# Side-chain edits to an antibody Fv against a bacterial DUF4242 protein

The binder covers a patch of a bacterial DUF4242 domain-containing protein made up of one face of a helix, the loop that follows it, and a neighbouring loop from near the N-terminus. The patch mixes charged and hydrophobic side chains with exposed backbone.

Target sequence: MPKFLTFHCEPEKTWEKLEEAYKQLAKETTAVWIRTYYQREKGRRICEWDAPSEESIIVIFKRMCITWEEILSVEEILPMRWR

Starting Fv: VH: EVQLVQSGPELKKPGASVKVSCKASGYTFTEYLINWVRQAPGQGLEWMGWINGNSGKPTYADDFKGRFVFSLDTSVSTAYLQISSLKAEDTAVYYCERYPPDDNWGQGTLVTVSS VL: DIQVTQSPSSLSASVGDRVTITCITSTDVKGFLNWYQQKPGKVPKLLISGASTLQPGVPSRFSGSGSGTDFTLTISSLQPEDVATYYCLQYYGMFDTFGQGTKVEIK

A model of the two together, with the target as the first chain:
Amino acid sequence: MPKFLTFHCEPEKTWEKLEEAYKQLAKETTAVWIRTYYQREKGRRICEWDAPSEESIIVIFKRMCITWEEILSVEEILPMRWR
Amino acid sequence: EVQLVQSGPELKKPGASVKVSCKASGYTFTEYLINWVRQAPGQGLEWMGWINGNSGKPTYADDFKGRFVFSLDTSVSTAYLQISSLKAEDTAVYYCERYPPDDNWGQGTLVTVSS
Amino acid sequence: DIQVTQSPSSLSASVGDRVTITCITSTDVKGFLNWYQQKPGKVPKLLISGASTLQPGVPSRFSGSGSGTDFTLTISSLQPEDVATYYCLQYYGMFDTFGQGTKVEIK
């Protein structure tokens, strides 16, 4: 499954709004949300996905009214590879 | 307090271009998506596509790939629809809408294409 | 693309009548379906979001129901100000789809 990182800057979104979105993201099965790194004070998020395509993530963001700055297709490099 | 104000009506000849503006106020423009919707005279609503208010990345319905271009100017909280090589069948009211669930439509822009 | 079939295309009813309008989608849209009202010469107005959520300021005689592929807008007691064309919109997929519209008139 290809891996993606999505980058967001939404400083005016409240935690309550984000929590509602996360509850729905956790239910998605086609594009699987893995985790989010959240810089709360600046409203910045980096979300990790396992998904078949960028489009499969975009459709979720559309439904949830989430904007994004950038979506990157990435490869994971783990230090375990050399341990 | 959320408002979407569109540019005024346009009368164009076939082959010309038009650029419709949709100026947003009362909310953080880059945190929402903008839909574009067309309505030809006497016809139903037709979804044209949307644009991500942050990245400026558009998505077009199949019938609107080509001559129709969505864009943004985030410095003035404005979305644009540009139609090139205008045809008579492009005559319609063009709406912008803040994406859902949302009751925030622009007032519509009538584009009339006639010789 | 997700197809949407809205019916009827038009209807005529008396004040006080119960009116129902249906939308059937070609695939399960997981409740991502809105209902809009458009009065002649006016911009569309969102009545119902997410299949069943009544929008602020919309009269309680309007209700939405359904799930999966079958959705209904109900006006429990038709009023003269309800003369309009009604549209459903699915927004589950990458491409949104409006229903063809239902023109509601008073007899």

All structures and statements about binding here come from computation, not experiment. Binder residues carry H: or L: for the heavy or light chain, and target residues have no prefix. Numbering is sequential along each chain rather than following an antibody scheme.

In the starting model, the heavy chain meets E10, E12, T67, W68 and E69, the light chain lies along the helix from E55 to R63, and both converge on K62. Each variant is made from, and compared with, the baseline, meaning the best design so far.

## H:S55Y + L:D96N

H:S55 in CDR-H2 makes a backbone-to-backbone hydrogen bond with W68 and rests against E69, while L:D96 in CDR-L3 forms a salt bridge with K62. The variant is predicted to bind far more weakly, and its position on the target is uncertain. Asparagine lacks the charge to pair with K62, and tyrosine may crowd the target backbone, but the effects cannot be separated.

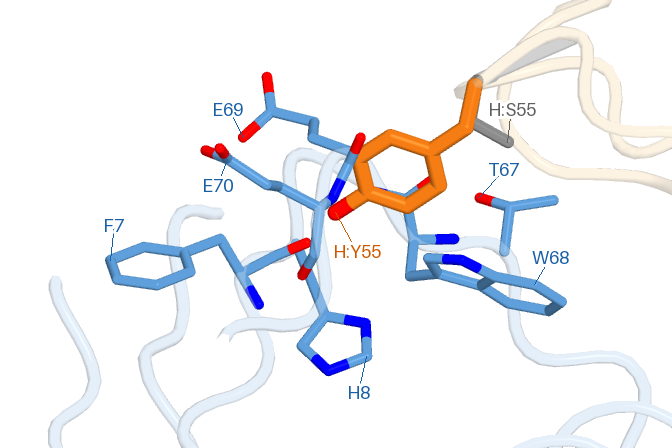
H:S55Y, laid onto the baseline pose near W68 and E69, with the old side chain gray, the new one orange and target residues blue. These views use one predicted model apiece and draw its polar contacts as dashes; some don't hold up in repeat predictions, and the text doesn't count them.

## H:L33F + H:S55N

H:L33 in CDR-H1 touches only K62, and H:S55 sits beside W68 and E69. This pair comes out ahead in the prediction and becomes the baseline. H:F33 reaches F61, K62 and the stretch from C65 to W68, while H:N55 hydrogen-bonds to the backbone of W68 and E69. The ring probably fills space that leucine leaves open, and the amide suits exposed backbone, so either edit may contribute.

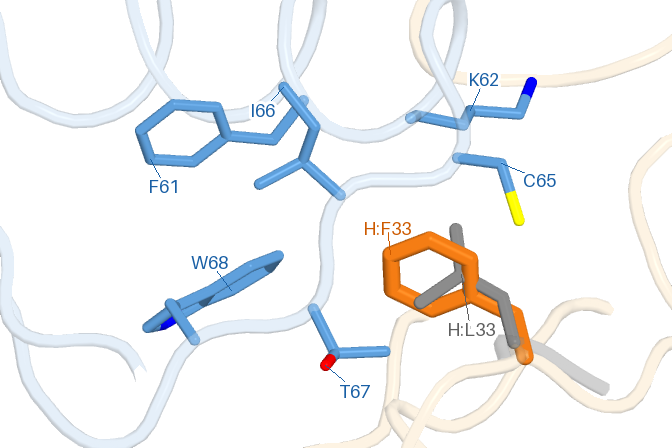
H:L33F beside F61, K62 and the C65–W68 loop.

## H:Y32D + H:F33Y + H:Y99F

H:Y32 lies against C65, H:F33 spans the helix end and loop, and H:Y99 in CDR-H3 contacts K62 and hydrogen-bonds to its backbone. The variant is predicted to bind more tightly, and all three edits carry forward into the new baseline.

H:Y33 stays against K62, C65, I66 and T67 and adds a hydrogen bond to the I66 backbone. H:F99 contacts K62 and C65, whereas H:D32 only grazes the target. H:E31 gains contact with K13, and H:K57 takes over packing against W68 from H:W50 and H:N52. The new backbone bond is a plausible source of the gain, though no edit is isolated.

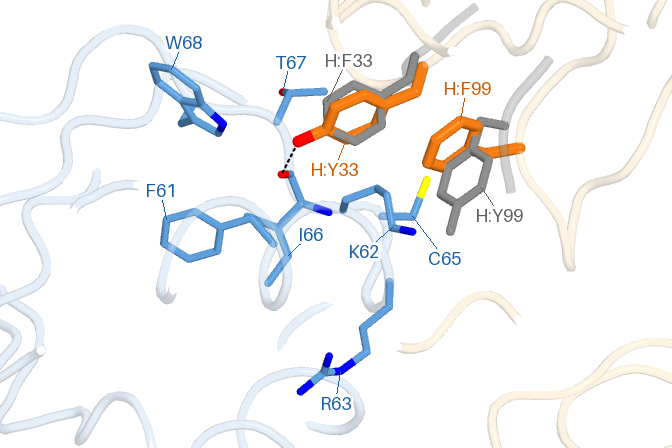
H:F33Y and H:Y99F around K62, C65, I66 and T67.

## H:Y33L + H:N54D + H:N55S

H:Y33 bonds to the I66 backbone, H:N55 to that of W68 and E69, and H:N54 to that of C9 while lying against T67 and W68. The result is a large predicted loss, with no reliable placement on the target. The edits remove a ring and shorten or replace both amides, and aspartate brings negative charge toward E69, any of which could be costly.

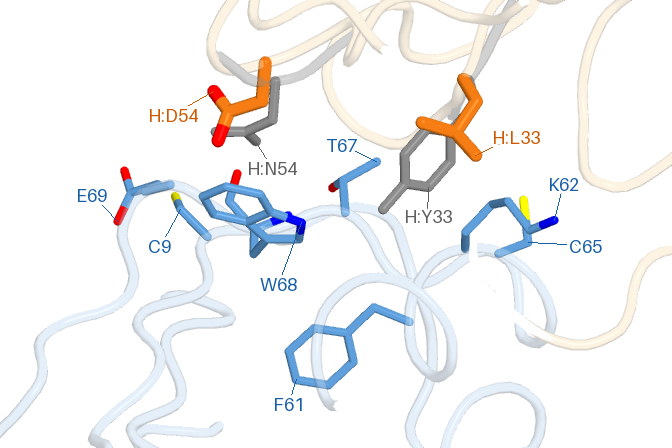
H:Y33L and H:N54D, laid onto the baseline pose near C9, K62, T67 and W68.

## H:Y33A + H:N55R + L:M94L

Besides the backbone-bonding H:Y33 and H:N55, this variant changes L:M94, which lies along the helix at E55, I58 and V59. It scores far below the baseline. H:A33 has no consistent contact, H:R55 only brushes W68 and E69, and L:L94 keeps just V59. All three sites lose contact, and arginine appears to gain little from the nearby acid.

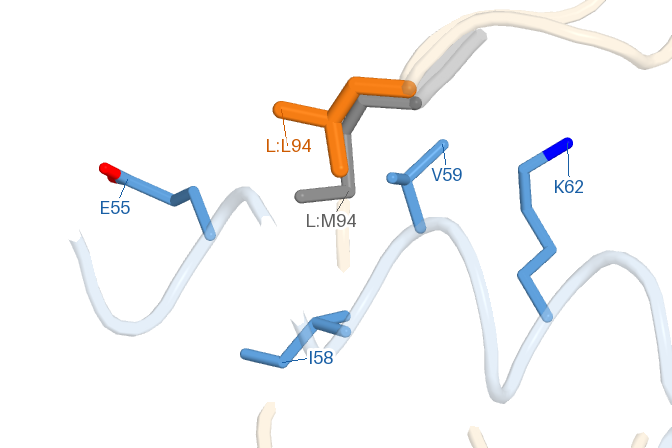
L:M94L beside E55, I58, V59 and K62.

## H:D32K + H:N52G

H:D32 lies at the margin of C65 and T67, and H:N52 hydrogen-bonds to the W68 backbone. These edits are predicted to impair binding severely. H:K32 remains marginal, H:G52 makes no lasting contact, and the bonds from H:N54 to C9 and H:N55 to E69 disappear. This suggests that H:N52 helps organize CDR-H2, although the charge reversal may also matter.

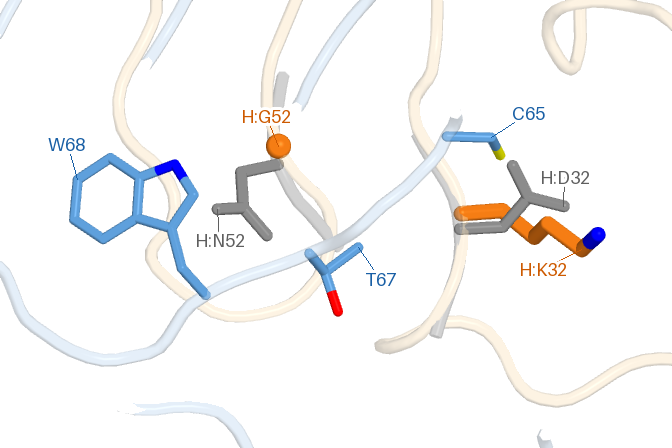
H:D32K and H:N52G near C65, T67 and W68.

## H:N55D + L:F32G

H:N55 bonds to the W68 and E69 backbone, and L:F32 in CDR-L1 covers R63 and M64. The variant falls far behind in the prediction and yields no dependable model of the complex. Aspartate cannot donate the amide's hydrogen bonds and may repel E69, while glycine probably leaves the helix end uncovered.

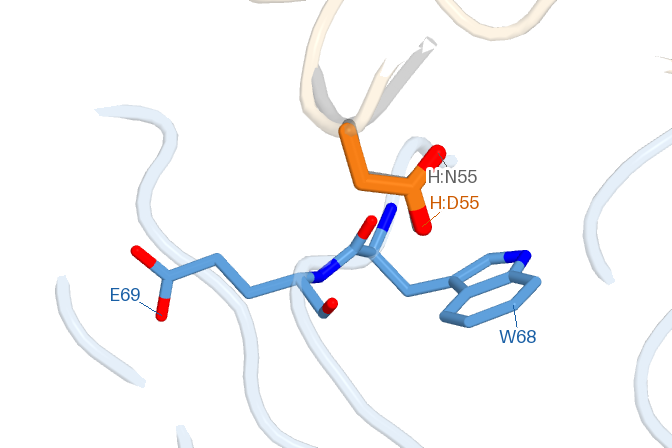
H:N55D, laid onto the baseline pose beside W68 and E69.

## H:F99I + L:G93Y

H:F99 contacts K62 and C65, and the backbone of L:G93 hydrogen-bonds to K62. Predicted binding is about unchanged, and the baseline stays. H:I99 retains C65, L:Y93 only skims V59, and K62 loses its bonds to the backbone at L:91 and L:93. The contacts do not explain why these losses cost so little.

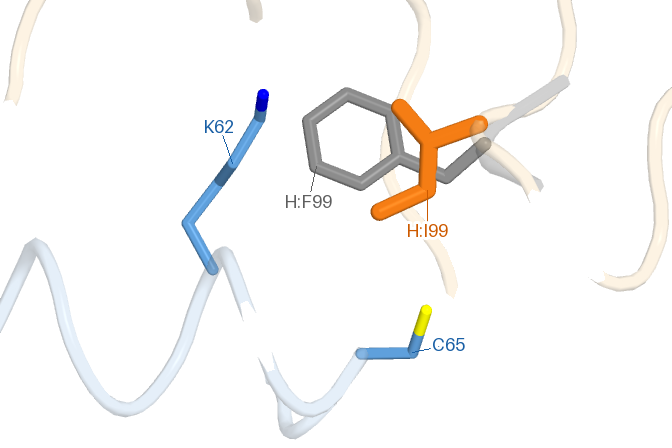
H:F99I next to K62 and C65.

## H:N52V + H:F99V + L:Y92F

H:N52 bonds to the W68 backbone, H:F99 meets K62 and C65, and L:Y92 holds R63 through packing and a backbone hydrogen bond. Binding is predicted to be much weaker, and the binder's placement is unresolved. Because isoleucine at H:99 was tolerated and phenylalanine keeps the L:92 ring, the lost H:N52 amide is the likeliest cause, though an unproven one.

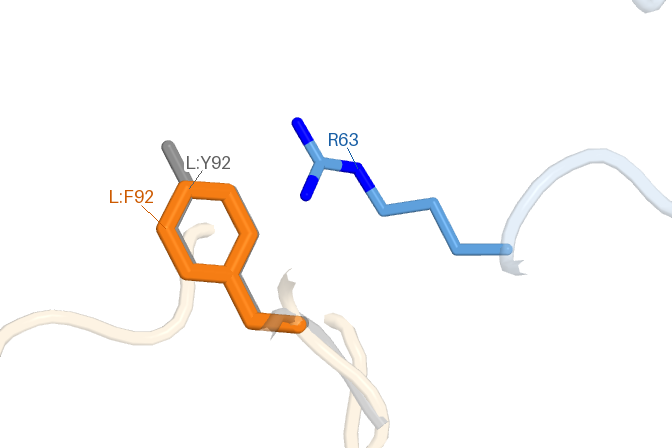
L:Y92F, laid onto the baseline pose beside R63.

## H:N52W + H:K57R

H:N52 bonds to the W68 backbone, while H:K57 pairs with E54 and leans on W68. The variant scores well below the baseline, by a large margin. H:W52 lies against T67 and W68 without the hydrogen bond, and H:R57 pairs with E54 and E55 and touches I58. H:E31 loses contact with E10 and its bonds to K13. The bulky indole may shift the heavy chain, at a cost that the added salt bridge does not repay.

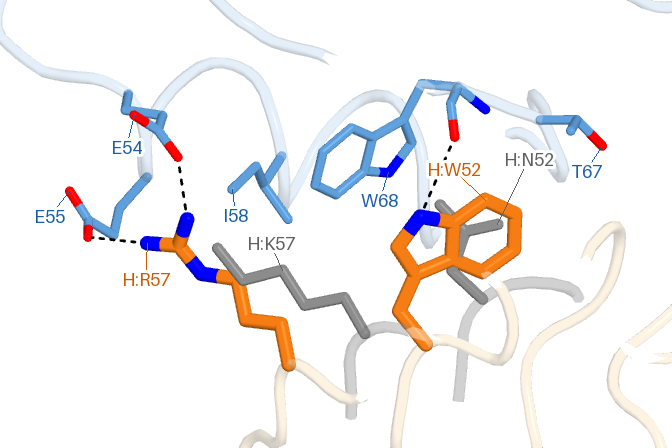
H:K57R and H:N52W with E54, E55, I58, T67 and W68.

## H:E31H + H:N54V

H:E31 contacts E10, E12 and K13 and hydrogen-bonds to the backbone of the latter two, while H:N54 bonds to the C9 backbone. A large predicted loss follows. H:H31 keeps only packing against E10 and E12, and H:V54 touches T67, W68 and E69. H:T28 gains a bond to E12, but this apparently cannot replace the backbone bonds along C9–K13.

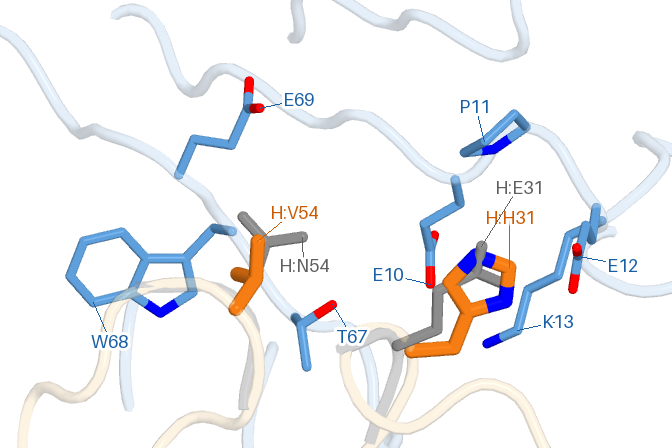
H:E31H and H:N54V near E10–K13 and T67–E69.

## H:Y33L + H:N55S

These edits restore the starting residues in place of H:Y33, which bonds to the I66 backbone, and H:N55, which bonds to that of W68 and E69. The variant is predicted to bind far more weakly. H:L33 reaches only C65 and T67, H:S55 makes faint contact, H:E31 loses its packing against K13, and H:N54 its bond to C9. The pair thus costs a great deal even without H:N54D, perhaps because it also positions neighbouring residues.

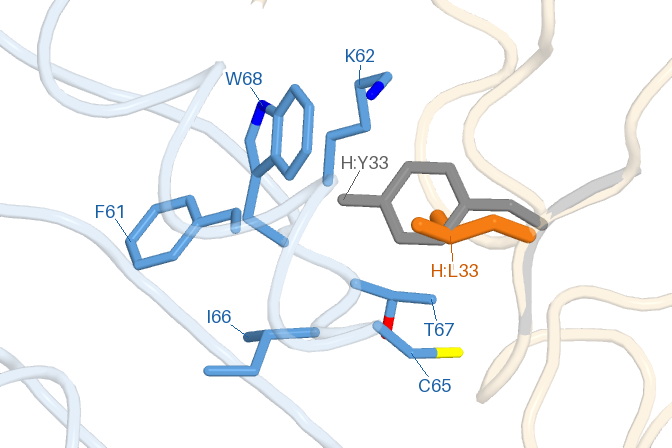
H:Y33L beside F61, K62 and the C65–W68 loop.

## L:Y92M + L:M94F

L:Y92 lies against R63 and bonds to it through the backbone, and L:M94 covers E55, I58 and V59. The variant comes out level in the prediction and is not carried forward. L:M92 preserves both interactions with R63, and L:F94 keeps E55 and I58. A backbone bond needs no particular side chain, and other sizeable nonpolar groups seem able to supply the packing.

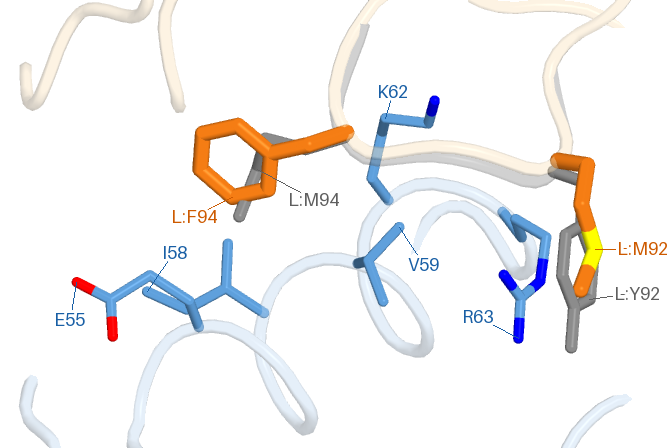
L:M94F and L:Y92M along E55, I58, V59, K62 and R63.

## H:N54I + L:Y91W

H:N54 bonds to the C9 backbone, while L:Y91 contacts R63 and makes a backbone hydrogen bond to K62. The pair is predicted to impair binding. H:I54 touches T67, W68 and E69, and L:W91 keeps R63, but both hydrogen bonds are gone, as is the H:F99 contact with C65. As with valine at H:54, nonpolar contact seems a poor substitute for the amide.

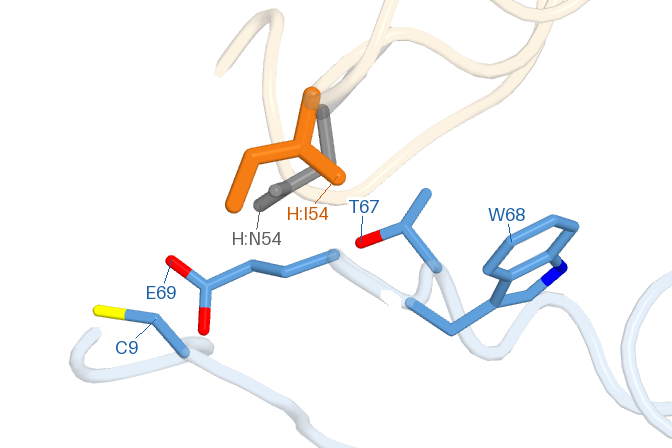
H:N54I among C9, T67, W68 and E69.

## H:Y33K + L:F32Y + L:Y91F

H:Y33 spans K62 and C65–T67, L:F32 covers R63 and M64, and L:Y91 meets K62 and R63. The variant comes out far behind in the prediction. H:K33 touches only K62 and C65, L:Y32 keeps its contacts, and L:F91 retains the K62 bond but loses R63. The salt bridge from H:K57 to E54 also breaks. Exchanging the H:33 ring for a positive charge beside K62 is the most plausible cause.

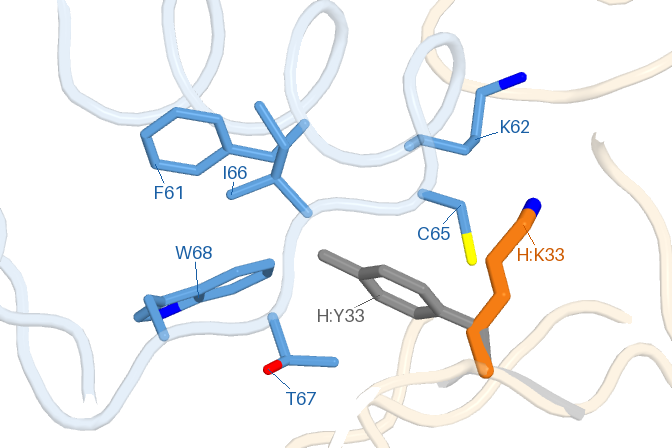
H:Y33K near F61, K62 and the C65–W68 loop.

## H:T30E + L:Y91R + L:G93K

H:T30 grazes T67, L:Y91 and L:G93 bond to K62 through their backbones, and L:Y91 also contacts R63. The predicted loss is large. H:E30 gains a backbone bond to T67 and L:K93 keeps the one to K62, but L:R91 is left with slight contact. Added positive charge probably suits the neighbourhood of K62 and R63 poorly.

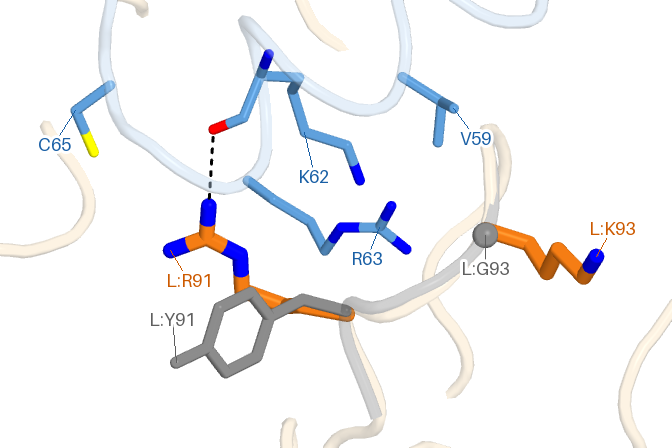
L:Y91R and L:G93K near V59, K62, R63 and C65.

## H:K57E + L:F32K

H:K57 pairs with E54 and touches W68, and L:F32 covers R63 and M64. Much weaker binding is predicted, with no settled arrangement of the complex. Both edits would probably bring like charges together, glutamate facing E54 and lysine facing R63.

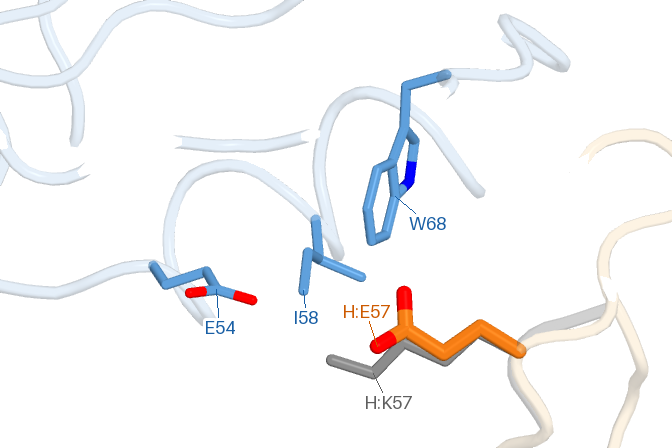
H:K57E, laid onto the baseline pose near E54, I58 and W68.

## H:K57Y + L:F32D + L:G93K

H:K57 supplies the E54 salt bridge, L:F32 covers R63 and M64, and the L:G93 backbone bonds to K62. This variant scores far below the baseline, and its binding position is uncertain. Aspartate could in principle pair with R63, but any benefit is apparently outweighed by the lost ring, the lost salt bridge or the added lysine near K62.

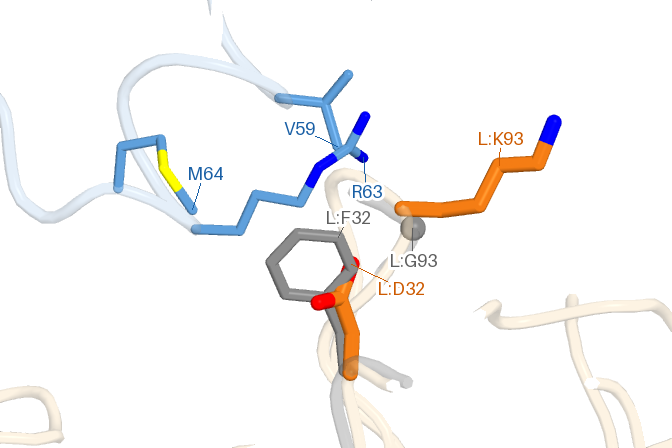
L:G93K and L:F32D, laid onto the baseline pose near V59, R63 and M64.

## What the target wants from a binder

The best design carries H:Y32D + H:L33Y + H:S55N + H:Y99F with the light chain unchanged. It is predicted to bind far more tightly than the start, with a confidently modelled interface.

Final Fv: VH: EVQLVQSGPELKKPGASVKVSCKASGYTFTEDYINWVRQAPGQGLEWMGWINGNNGKPTYADDFKGRFVFSLDTSVSTAYLQISSLKAEDTAVYYCERFPPDDNWGQGTLVTVSS VL: DIQVTQSPSSLSASVGDRVTITCITSTDVKGFLNWYQQKPGKVPKLLISGASTLQPGVPSRFSGSGSGTDFTLTISSLQPEDVATYYCLQYYGMFDTFGQGTKVEIK

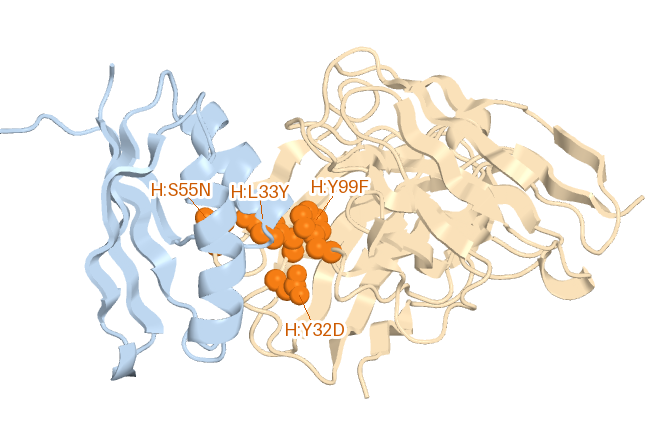
The final complex, with the target pale blue, the binder pale orange and side chains that differ from the start as orange spheres.

The predictions favor a binder that hydrogen-bonds to the target's exposed backbone. At H:33 they favor an aromatic ring against K62 and C65–T67, with tyrosine also bonding to I66. Asparagines at H:52, H:54 and H:55 engage the backbone of C9, W68 and E69, and H:E31 engages that of E12 and K13.

Along the helix, the favored design pairs H:K57 with E54 and L:D96 with K62, and places rings at L:32 and L:91 beside R63. H:W50 covers I58 and K62 and H:D102 pairs with K17, though neither is varied. H:99, L:92 and L:94 accept some other sizeable nonpolar side chains, and L:93 tolerates tyrosine, without predicted gain.

Since every variant combines edits, these single-position preferences are inferences. The predictions argue against small or basic residues at H:33, replacing the CDR-H2 asparagines, breaking the salt bridges along the helix, and placing positive charge near K62 and R63 or negative charge near E54 and E69.